The binder, a nanobody (VHH), covered a largely helical patch of odorant binding protein C07 from Tenebrionidae, where aliphatic, methionine and tyrosine side chains lay alongside exposed arginines. All structures and binding outcomes described here were computed from models of the complex, and none was measured.

Target sequence: MENRLVLLIVINTLLLAQAAAKQDFHKKCLASSGANADTIAKVRNGKFSNDPQTQKYFGCMLRSVGVVNQAGQLQVAALRKQVPKDMKRDEAMKIYMSCKDKKGANNDETAYLLYKCFWEASPRHVKIDGQ

Starting nanobody sequence: QVQLVESGGGSVQAGGSLRLSCAASGNTGNILSMGWFRQGPGKEREGVASINILIDDTYYTDSVKGRFTISQDNAKNTIYLQMNSLKPEDTAMYFCAGTTGPSGRLLSPSYVDYWGRGTQVTVSS

A model of the two together, with the target as the first chain:
Amino acid sequence: MENRLVLLIVINTLLLAQAAAKQDFHKKCLASSGANADTIAKVRNGKFSNDPQTQKYFGCMLRSVGVVNQAGQLQVAALRKQVPKDMKRDEAMKIYMSCKDKKGANNDETAYLLYKCFWEASPRHVKIDGQ
Amino acid sequence: QVQLVESGGGSVQAGGSLRLSCAASGNTGNILSMGWFRQGPGKEREGVASINILIDDTYYTDSVKGRFTISQDNAKNTIYLQMNSLKPEDTAMYFCAGTTGPSGRLLSPSYVDYWGRGTQVTVSS
């Protein structure tokens, strides 16, 4: 009985810490990009805008979770963590192969194009920024 | 530039175990699959085991299935080959390999983009 209670407390504490870390990136990247929070919420629902602030926000987010490095290059090992575990293997590979070569005029635009590509190419709208 | 550095080779008695490591360094972010090849005396280099970095799929040649296990540690850019129940016929130079190409079993040398220098494994009877 007590061992099961301790396990539940530990699991709940870990979940709260993960949620807090994700919210820290979001707040940090809003501040550093100057992006509008309502605009970002719309992008996450498929209403993509193309302003520089939105690009900077997603650049910051993808770098924070490690999906891209400082040079804007996609990181396969970090991307694996963003793919749903119940997604079929051939679907995940198909999406990766269709999106991996997206490039913009700079690293922030490249990151945003990668985010958009994964969202659009997957029926479940995979979000590679950790949110 | 990518470098693959193997370690963990050596000599063991038949029935023993060894763990090989391969650390990848340089511009490694686009490596999609990594694996192990081996070349015994007078034999062609053959695929042993591979792992797809994105989806964690593993593949093994039949002669090692159930005895060898490939795994990855993404934080260290390292793959491992745990070799159990070793036999004299497992004696070979073991090479780490990597590819940026389309997903698949990394079982043919023609698909390899990057090779390590190899580490010797010797299994005595």

Residues were numbered sequentially along each chain, without an antibody numbering scheme. Each mutant was made from the working design, the best at that point, and compared with it. All mutations were in the binder.

## Leu32Ala

Leu32, in CDR1, lay against Met93 and Tyr96 of the target. Shortening it to alanine was predicted to be severely damaging, and the starting design was kept. The mutant could not be placed reliably on the target, probably because a methyl group was too short to cover these two large, mostly nonpolar side chains.

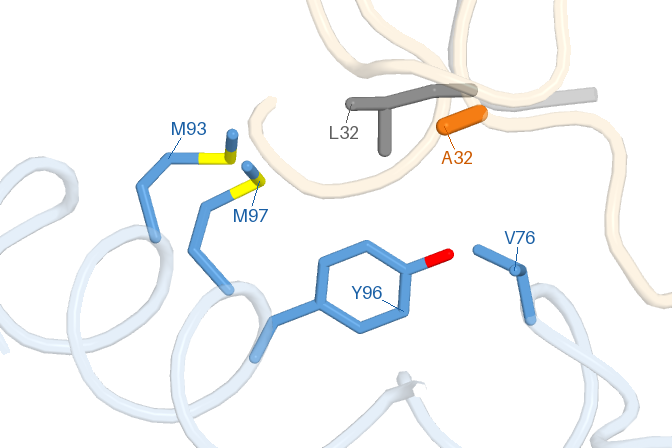
Leu32Ala near target Val76, Met93, Tyr96 and Met97, with the old side chain in gray, the new one in orange and target residues in blue. Each close-up shows one of several predicted models, with close polar atoms joined by dashes; the discussion ignores those that don't recur across predictions.

## Leu54Trp

Leu54, in CDR2, nestled among target Val76, Leu79, Arg80 and Tyr96. With tryptophan there, the nanobody was expected to be a much weaker binder, and the mutation was dropped. No dependable binding mode emerged. Tryptophan is hydrophobic too, but its rigid double ring may have exceeded the space available.

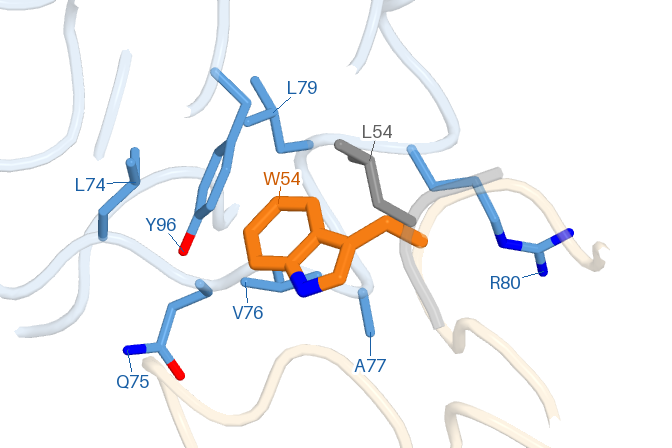
Leu54Trp, overlaid on the earlier design's pose, with target Val76, Leu79, Arg80 and Tyr96.

## Thr28Ile + Leu107Asn

Neither Thr28 in CDR1 nor Leu107 in CDR3 touched the target consistently. The double mutant was predicted to bind better and became the working design. The new residues also lacked steady contacts, so the interface offered no explanation. An indirect effect on loop shape was possible, but neither mutation could be credited individually.

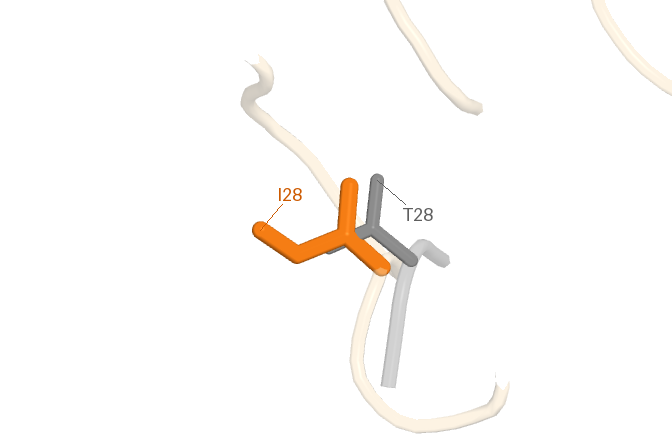
Thr28Ile, with no target residue near enough to be drawn.

## Gly29Arg + Asp57Glu

Gly29, in CDR1, formed a backbone-to-backbone hydrogen bond with target Val76, while Asp57 in CDR2 rested on target Arg89 and made a salt bridge to it. This mutant scored far below the working design and was discarded. Its position on the target was uncertain. Glutamate preserved the negative charge with a longer reach, whereas arginine added considerable bulk where the backbones met. Crowding at position 29 was thus a plausible cause, although the pair did not isolate it.

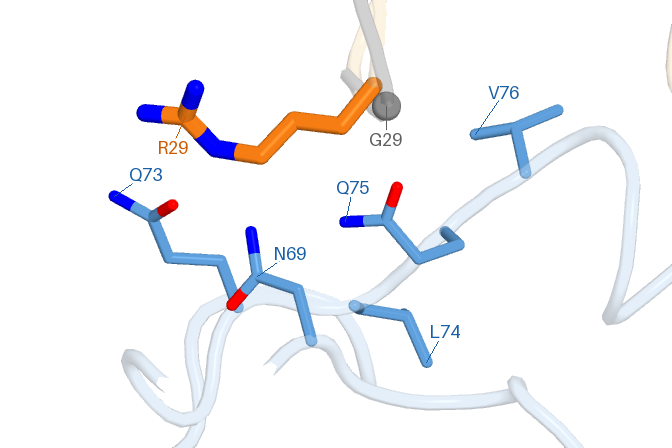
Gly29Arg beside target Gln73, Leu74, Gln75 and Val76.

## Asn52Ile + Ile55Thr + Ser108Arg

In CDR2, Asn52 only grazed target Met93, and Ile55 leaned on both Arg89 and Met93. Ser108, in CDR3, had no persistent partner. The combination was predicted to be advantageous, and all three mutations were carried forward.

Ile52 now packed against Arg89 and Met93, Thr55 kept only Arg89, and Arg108 made no steady contact. Binder Tyr59 gained a hydrogen bond to Arg89 as Asp57 lost its salt bridge, and binder Asp56 gained packing against target Arg80 as Leu54 lost it. Nonpolar coverage of Met93 and the hydrocarbon stem of Arg89 may have been better supplied from position 52, but this mutant could not separate the contributions.

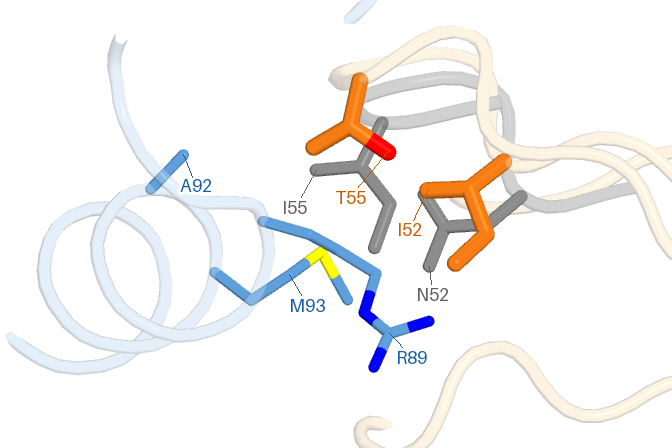
Asn52Ile and Ile55Thr with target Arg89, Ala92 and Met93.

## Gly29Lys

Gly29, the backbone partner of target Val76, was next changed alone, to lysine. Predicted binding was far worse, and glycine stayed. The modelling found no convincing arrangement of the complex. Glycine allows close approach and backbone angles unfavorable to other residues, and a long side chain could have compromised either.

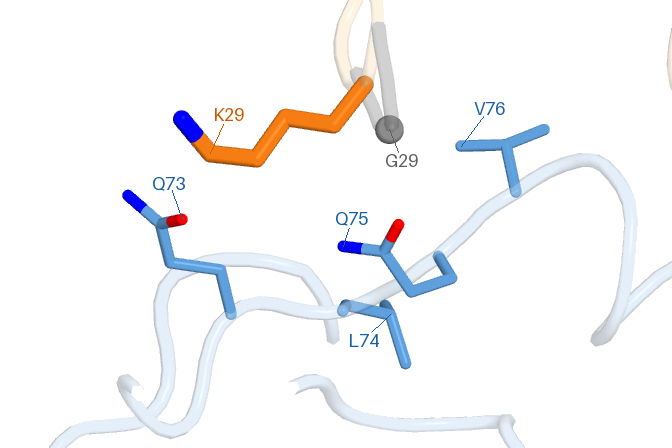
Gly29Lys beside target Gln73, Leu74, Gln75 and Val76.

## Gly29Ser

Serine, a much smaller substitute, was then placed at the same site of backbone pairing with target Val76. This mutation was also predicted to be highly damaging and was not retained. Ser29 hydrogen-bonded to target Gln75 instead, and binder Leu54 lost its contact with Val76. Since small and large replacements had both fared badly, the position apparently needed glycine's flexibility or lack of a side chain.

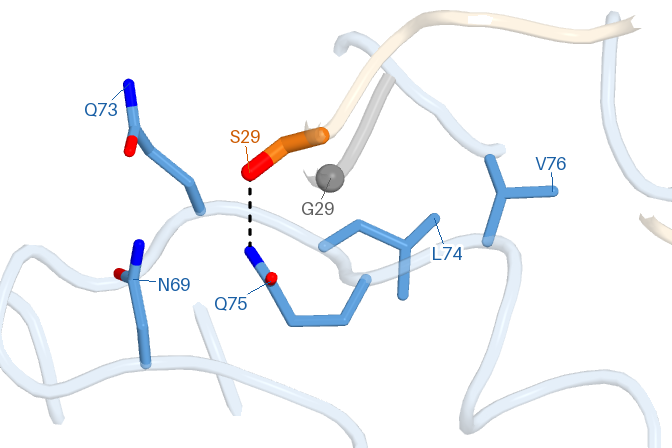
Gly29Ser beside target Leu74, Gln75 and Val76.

## Ile52Arg

Ile52 sat against target Arg89 and Met93. The arginine mutant scored below the working design, which was left unchanged. Arg52 merely brushed Met93. Binder Leu32 and Pro102 lost their packing on target Met93 and Met97, respectively, and the Tyr59 hydrogen bond to Arg89 disappeared, although the Asp57 salt bridge returned. Loss of compact nonpolar packing was the likely cause, perhaps compounded by a positive charge near Arg89.

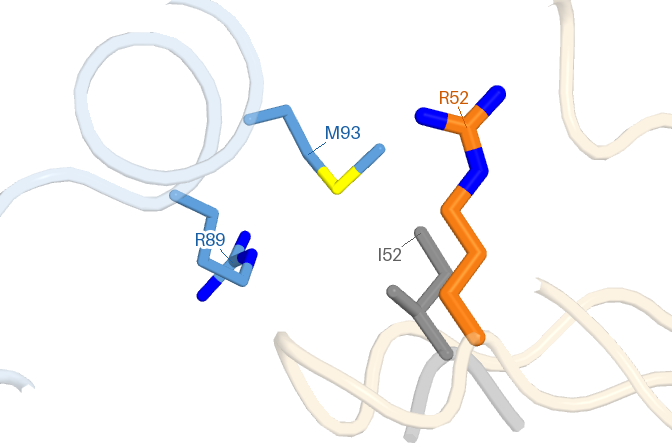
Ile52Arg with target Arg89 and Met93.

## Leu32Lys + Leu54Asp + Thr55Ile

By this stage, Leu32 contacted target Val76, Met93 and Tyr96, Leu54 contacted Val76, Leu79, Val83 and Tyr96, and Thr55 touched Arg89. The triple mutant was expected to be a far weaker binder and was set aside. It yielded no trustworthy pose. Replacing both leucines with charged residues probably undermined the hydrophobic center of the interface, since burying a charge without a partner is costly.

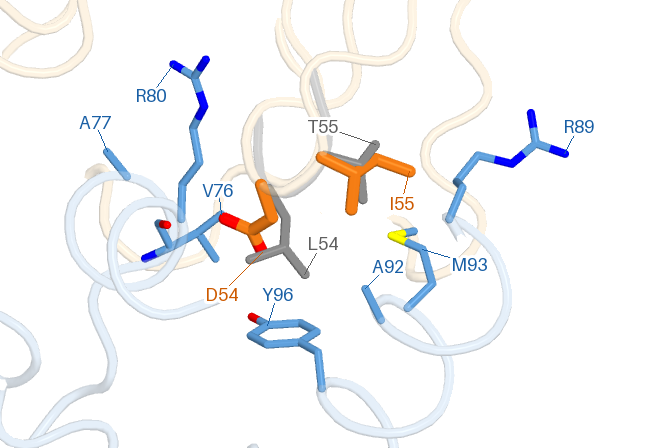
Leu54Asp and Thr55Ile, overlaid on the earlier design's pose, with target Val76, Arg80, Arg89, Met93 and Tyr96.

## Thr55Ile + Asn107Leu + Arg108Ser

These mutations restored three starting residues. Thr55 had touched target Arg89, while Asn107 and Arg108 had no regular contacts. The mutant was predicted to bind worse, so the reversions were not adopted. Ile55 reached Met93 as well as Arg89, the Asp57 salt bridge re-formed, and positions 107 and 108 still had no steady partners. The added contacts did not account for the decline, which could have come from any of the three changes.

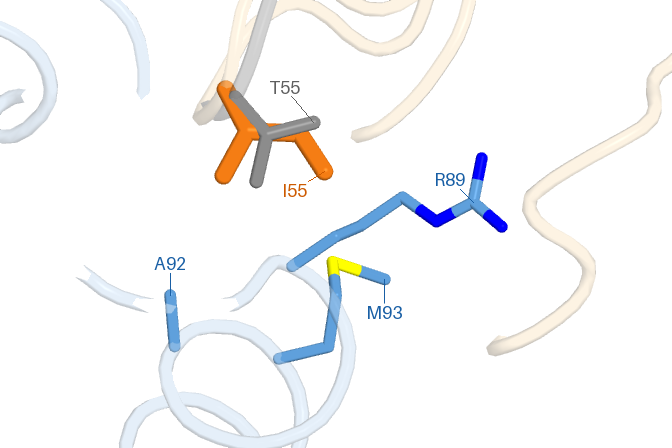
Thr55Ile with target Arg89, Ala92 and Met93.

## Asn30His + Leu32Ser + Leu54Phe

Asn30, in CDR1, lightly touched target Leu74, Val76 and Tyr96. Leu32 and Leu54 shared Val76 and Tyr96, the former also covering Met93 and the latter Leu79 and Val83. Together the mutations were predicted to be strongly damaging, and none was kept. The complex could not be modelled with confidence. Serine, like alanine, may have left Met93 and Tyr96 uncovered, but the other mutations could also have contributed.

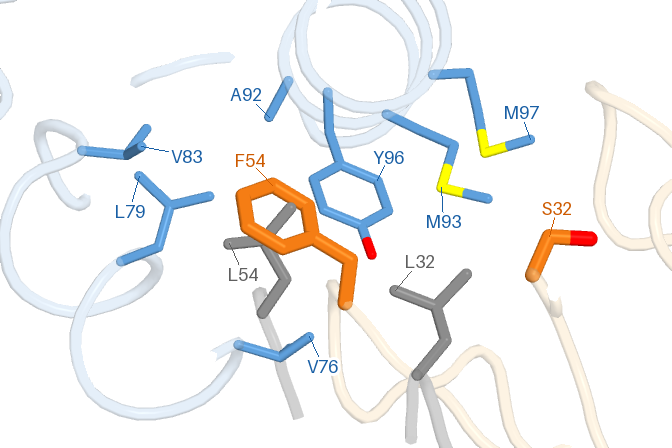
Leu32Ser and Leu54Phe with target Val76, Leu79, Val83, Met93 and Tyr96.

## Ser33Val

Ser33, next to Leu32 in CDR1, made no sustained contact with the target. The valine mutant scored above the working design and replaced it. Val33 had no steady target contact either, and binder Asp56 lost its packing on target Arg80, so contacts did not explain the gain. The branched side chain may have steadied the loop carrying Leu32.

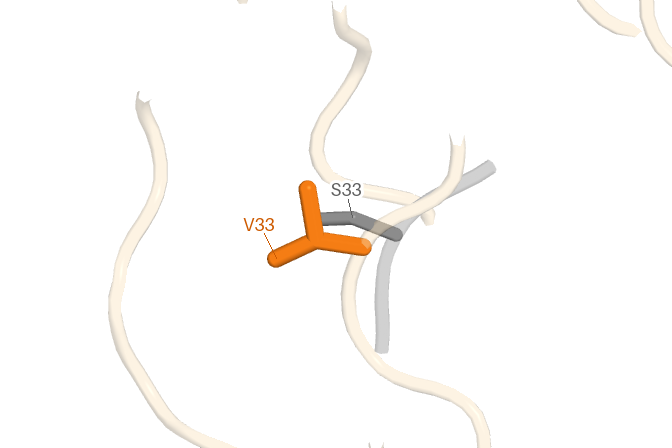
Ser33Val, with no target residue within drawing range.

## Leu54Phe

Phenylalanine was introduced on its own in place of Leu54, which lay among target Val76, Leu79, Val83 and Tyr96. The mutant was predicted to bind much worse, and leucine was retained. Phe54 kept all these partners and added Arg80 and Ala92, and the Asp57 salt bridge to Arg89 reappeared. However, binder Ile52 lost its packing on Arg89, and Pro102 came away from Met97. The ring seemed to fit only by displacing other parts of the binder, consistent with the size limit suggested by tryptophan.

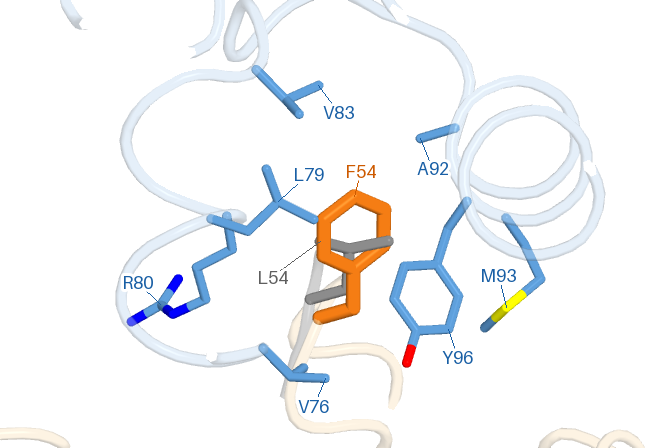
Leu54Phe among target Val76, Leu79, Arg80, Val83, Ala92 and Tyr96.

## Ile53Leu + Leu54Phe + Tyr59Arg

Within CDR2, Ile53 rested on target Val76 and Ala77, Leu54 occupied its hydrophobic site, and Tyr59 hydrogen-bonded to target Arg89. A far weaker binder was expected from this combination, and the working design stood. No well-defined complex was obtained. Leu54Phe had been very damaging alone in the predictions and might have sufficed here, leaving the effects of the other two mutations unresolved.

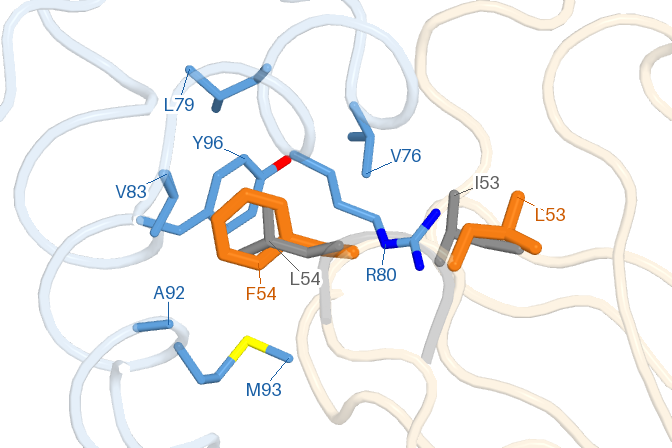
Ile53Leu and Leu54Phe with target Val76, Leu79, Arg80, Val83 and Tyr96.

## Ile52Asn

Ile52, packed against target Arg89 and Met93, was returned to the original asparagine. This mutant scored below the working design and was not kept. Asn52 made only glancing contact with Met93. Binder Thr55 picked up Met93 and Asp57 regained its salt bridge, while Leu54 exchanged target Val76 and Val83 for Arg80. As with arginine, a polar residue appeared unable to replace isoleucine's packing, suggesting that Asn52Ile had contributed to the earlier gain.

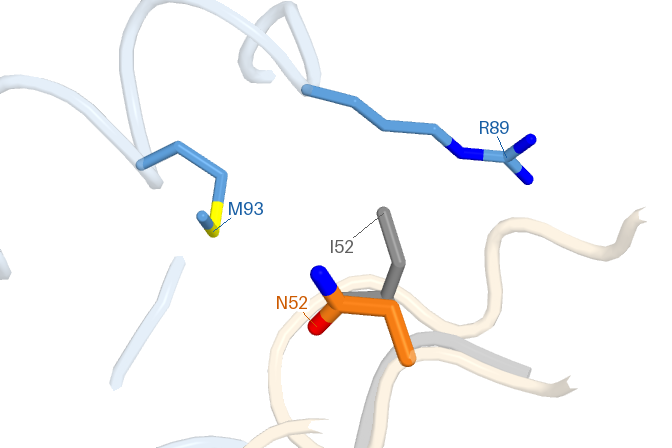
Ile52Asn with target Arg89 and Met93.

## The final design and what the predictions favored

The best design overall carried Thr28Ile + Ser33Val + Asn52Ile + Ile55Thr + Leu107Asn + Ser108Arg. It was predicted to bind far better than the starting nanobody, with a confidently modelled interface.

Final nanobody sequence: QVQLVESGGGSVQAGGSLRLSCAASGNIGNILVMGWFRQGPGKEREGVASIIILTDDTYYTDSVKGRFTISQDNAKNTIYLQMNSLKPEDTAMYFCAGTTGPSGRLNRPSYVDYWGRGTQVTVSS

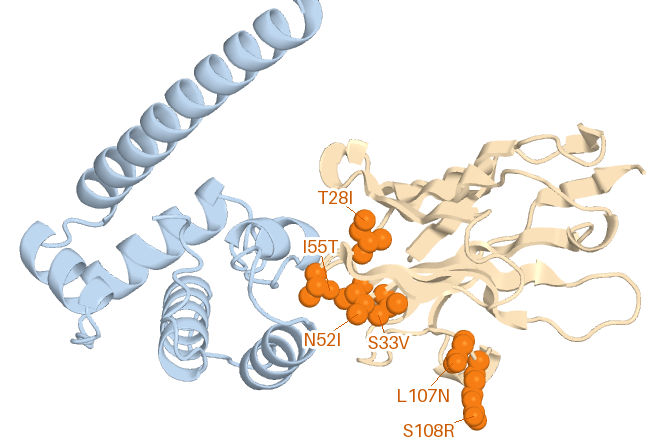
The whole final complex, with the target in pale blue, the binder in pale orange and side chains that differ from the start as orange spheres.

The predictions favored medium-sized aliphatic residues at the center of the interface: binder Leu32 over target Val76, Met93 and Tyr96, Leu54 among Val76, Leu79, Val83 and Tyr96, and Ile52 against Arg89 and Met93. They also favored glycine at position 29 for backbone pairing with Val76. Around this core, binder Ile53 covered Val76 and Ala77, Thr55, Asp57 and Tyr59 engaged Arg89, framework Asn74 met Ala77 and Arg80, and Pro102 rested on Met97, although none of these was varied alone. Away from direct contact, valine was preferred to serine at position 33.

The changes to avoid, according to the predictions, were adding a side chain at position 29, shortening Leu32, placing an aromatic ring at 54 and putting a polar or charged residue at 52. Charges replacing both leucines were also disfavored. Extra contacts were no guarantee of improvement, as the salt bridge from binder Asp57 to target Arg89 returned in several mutants predicted to bind worse.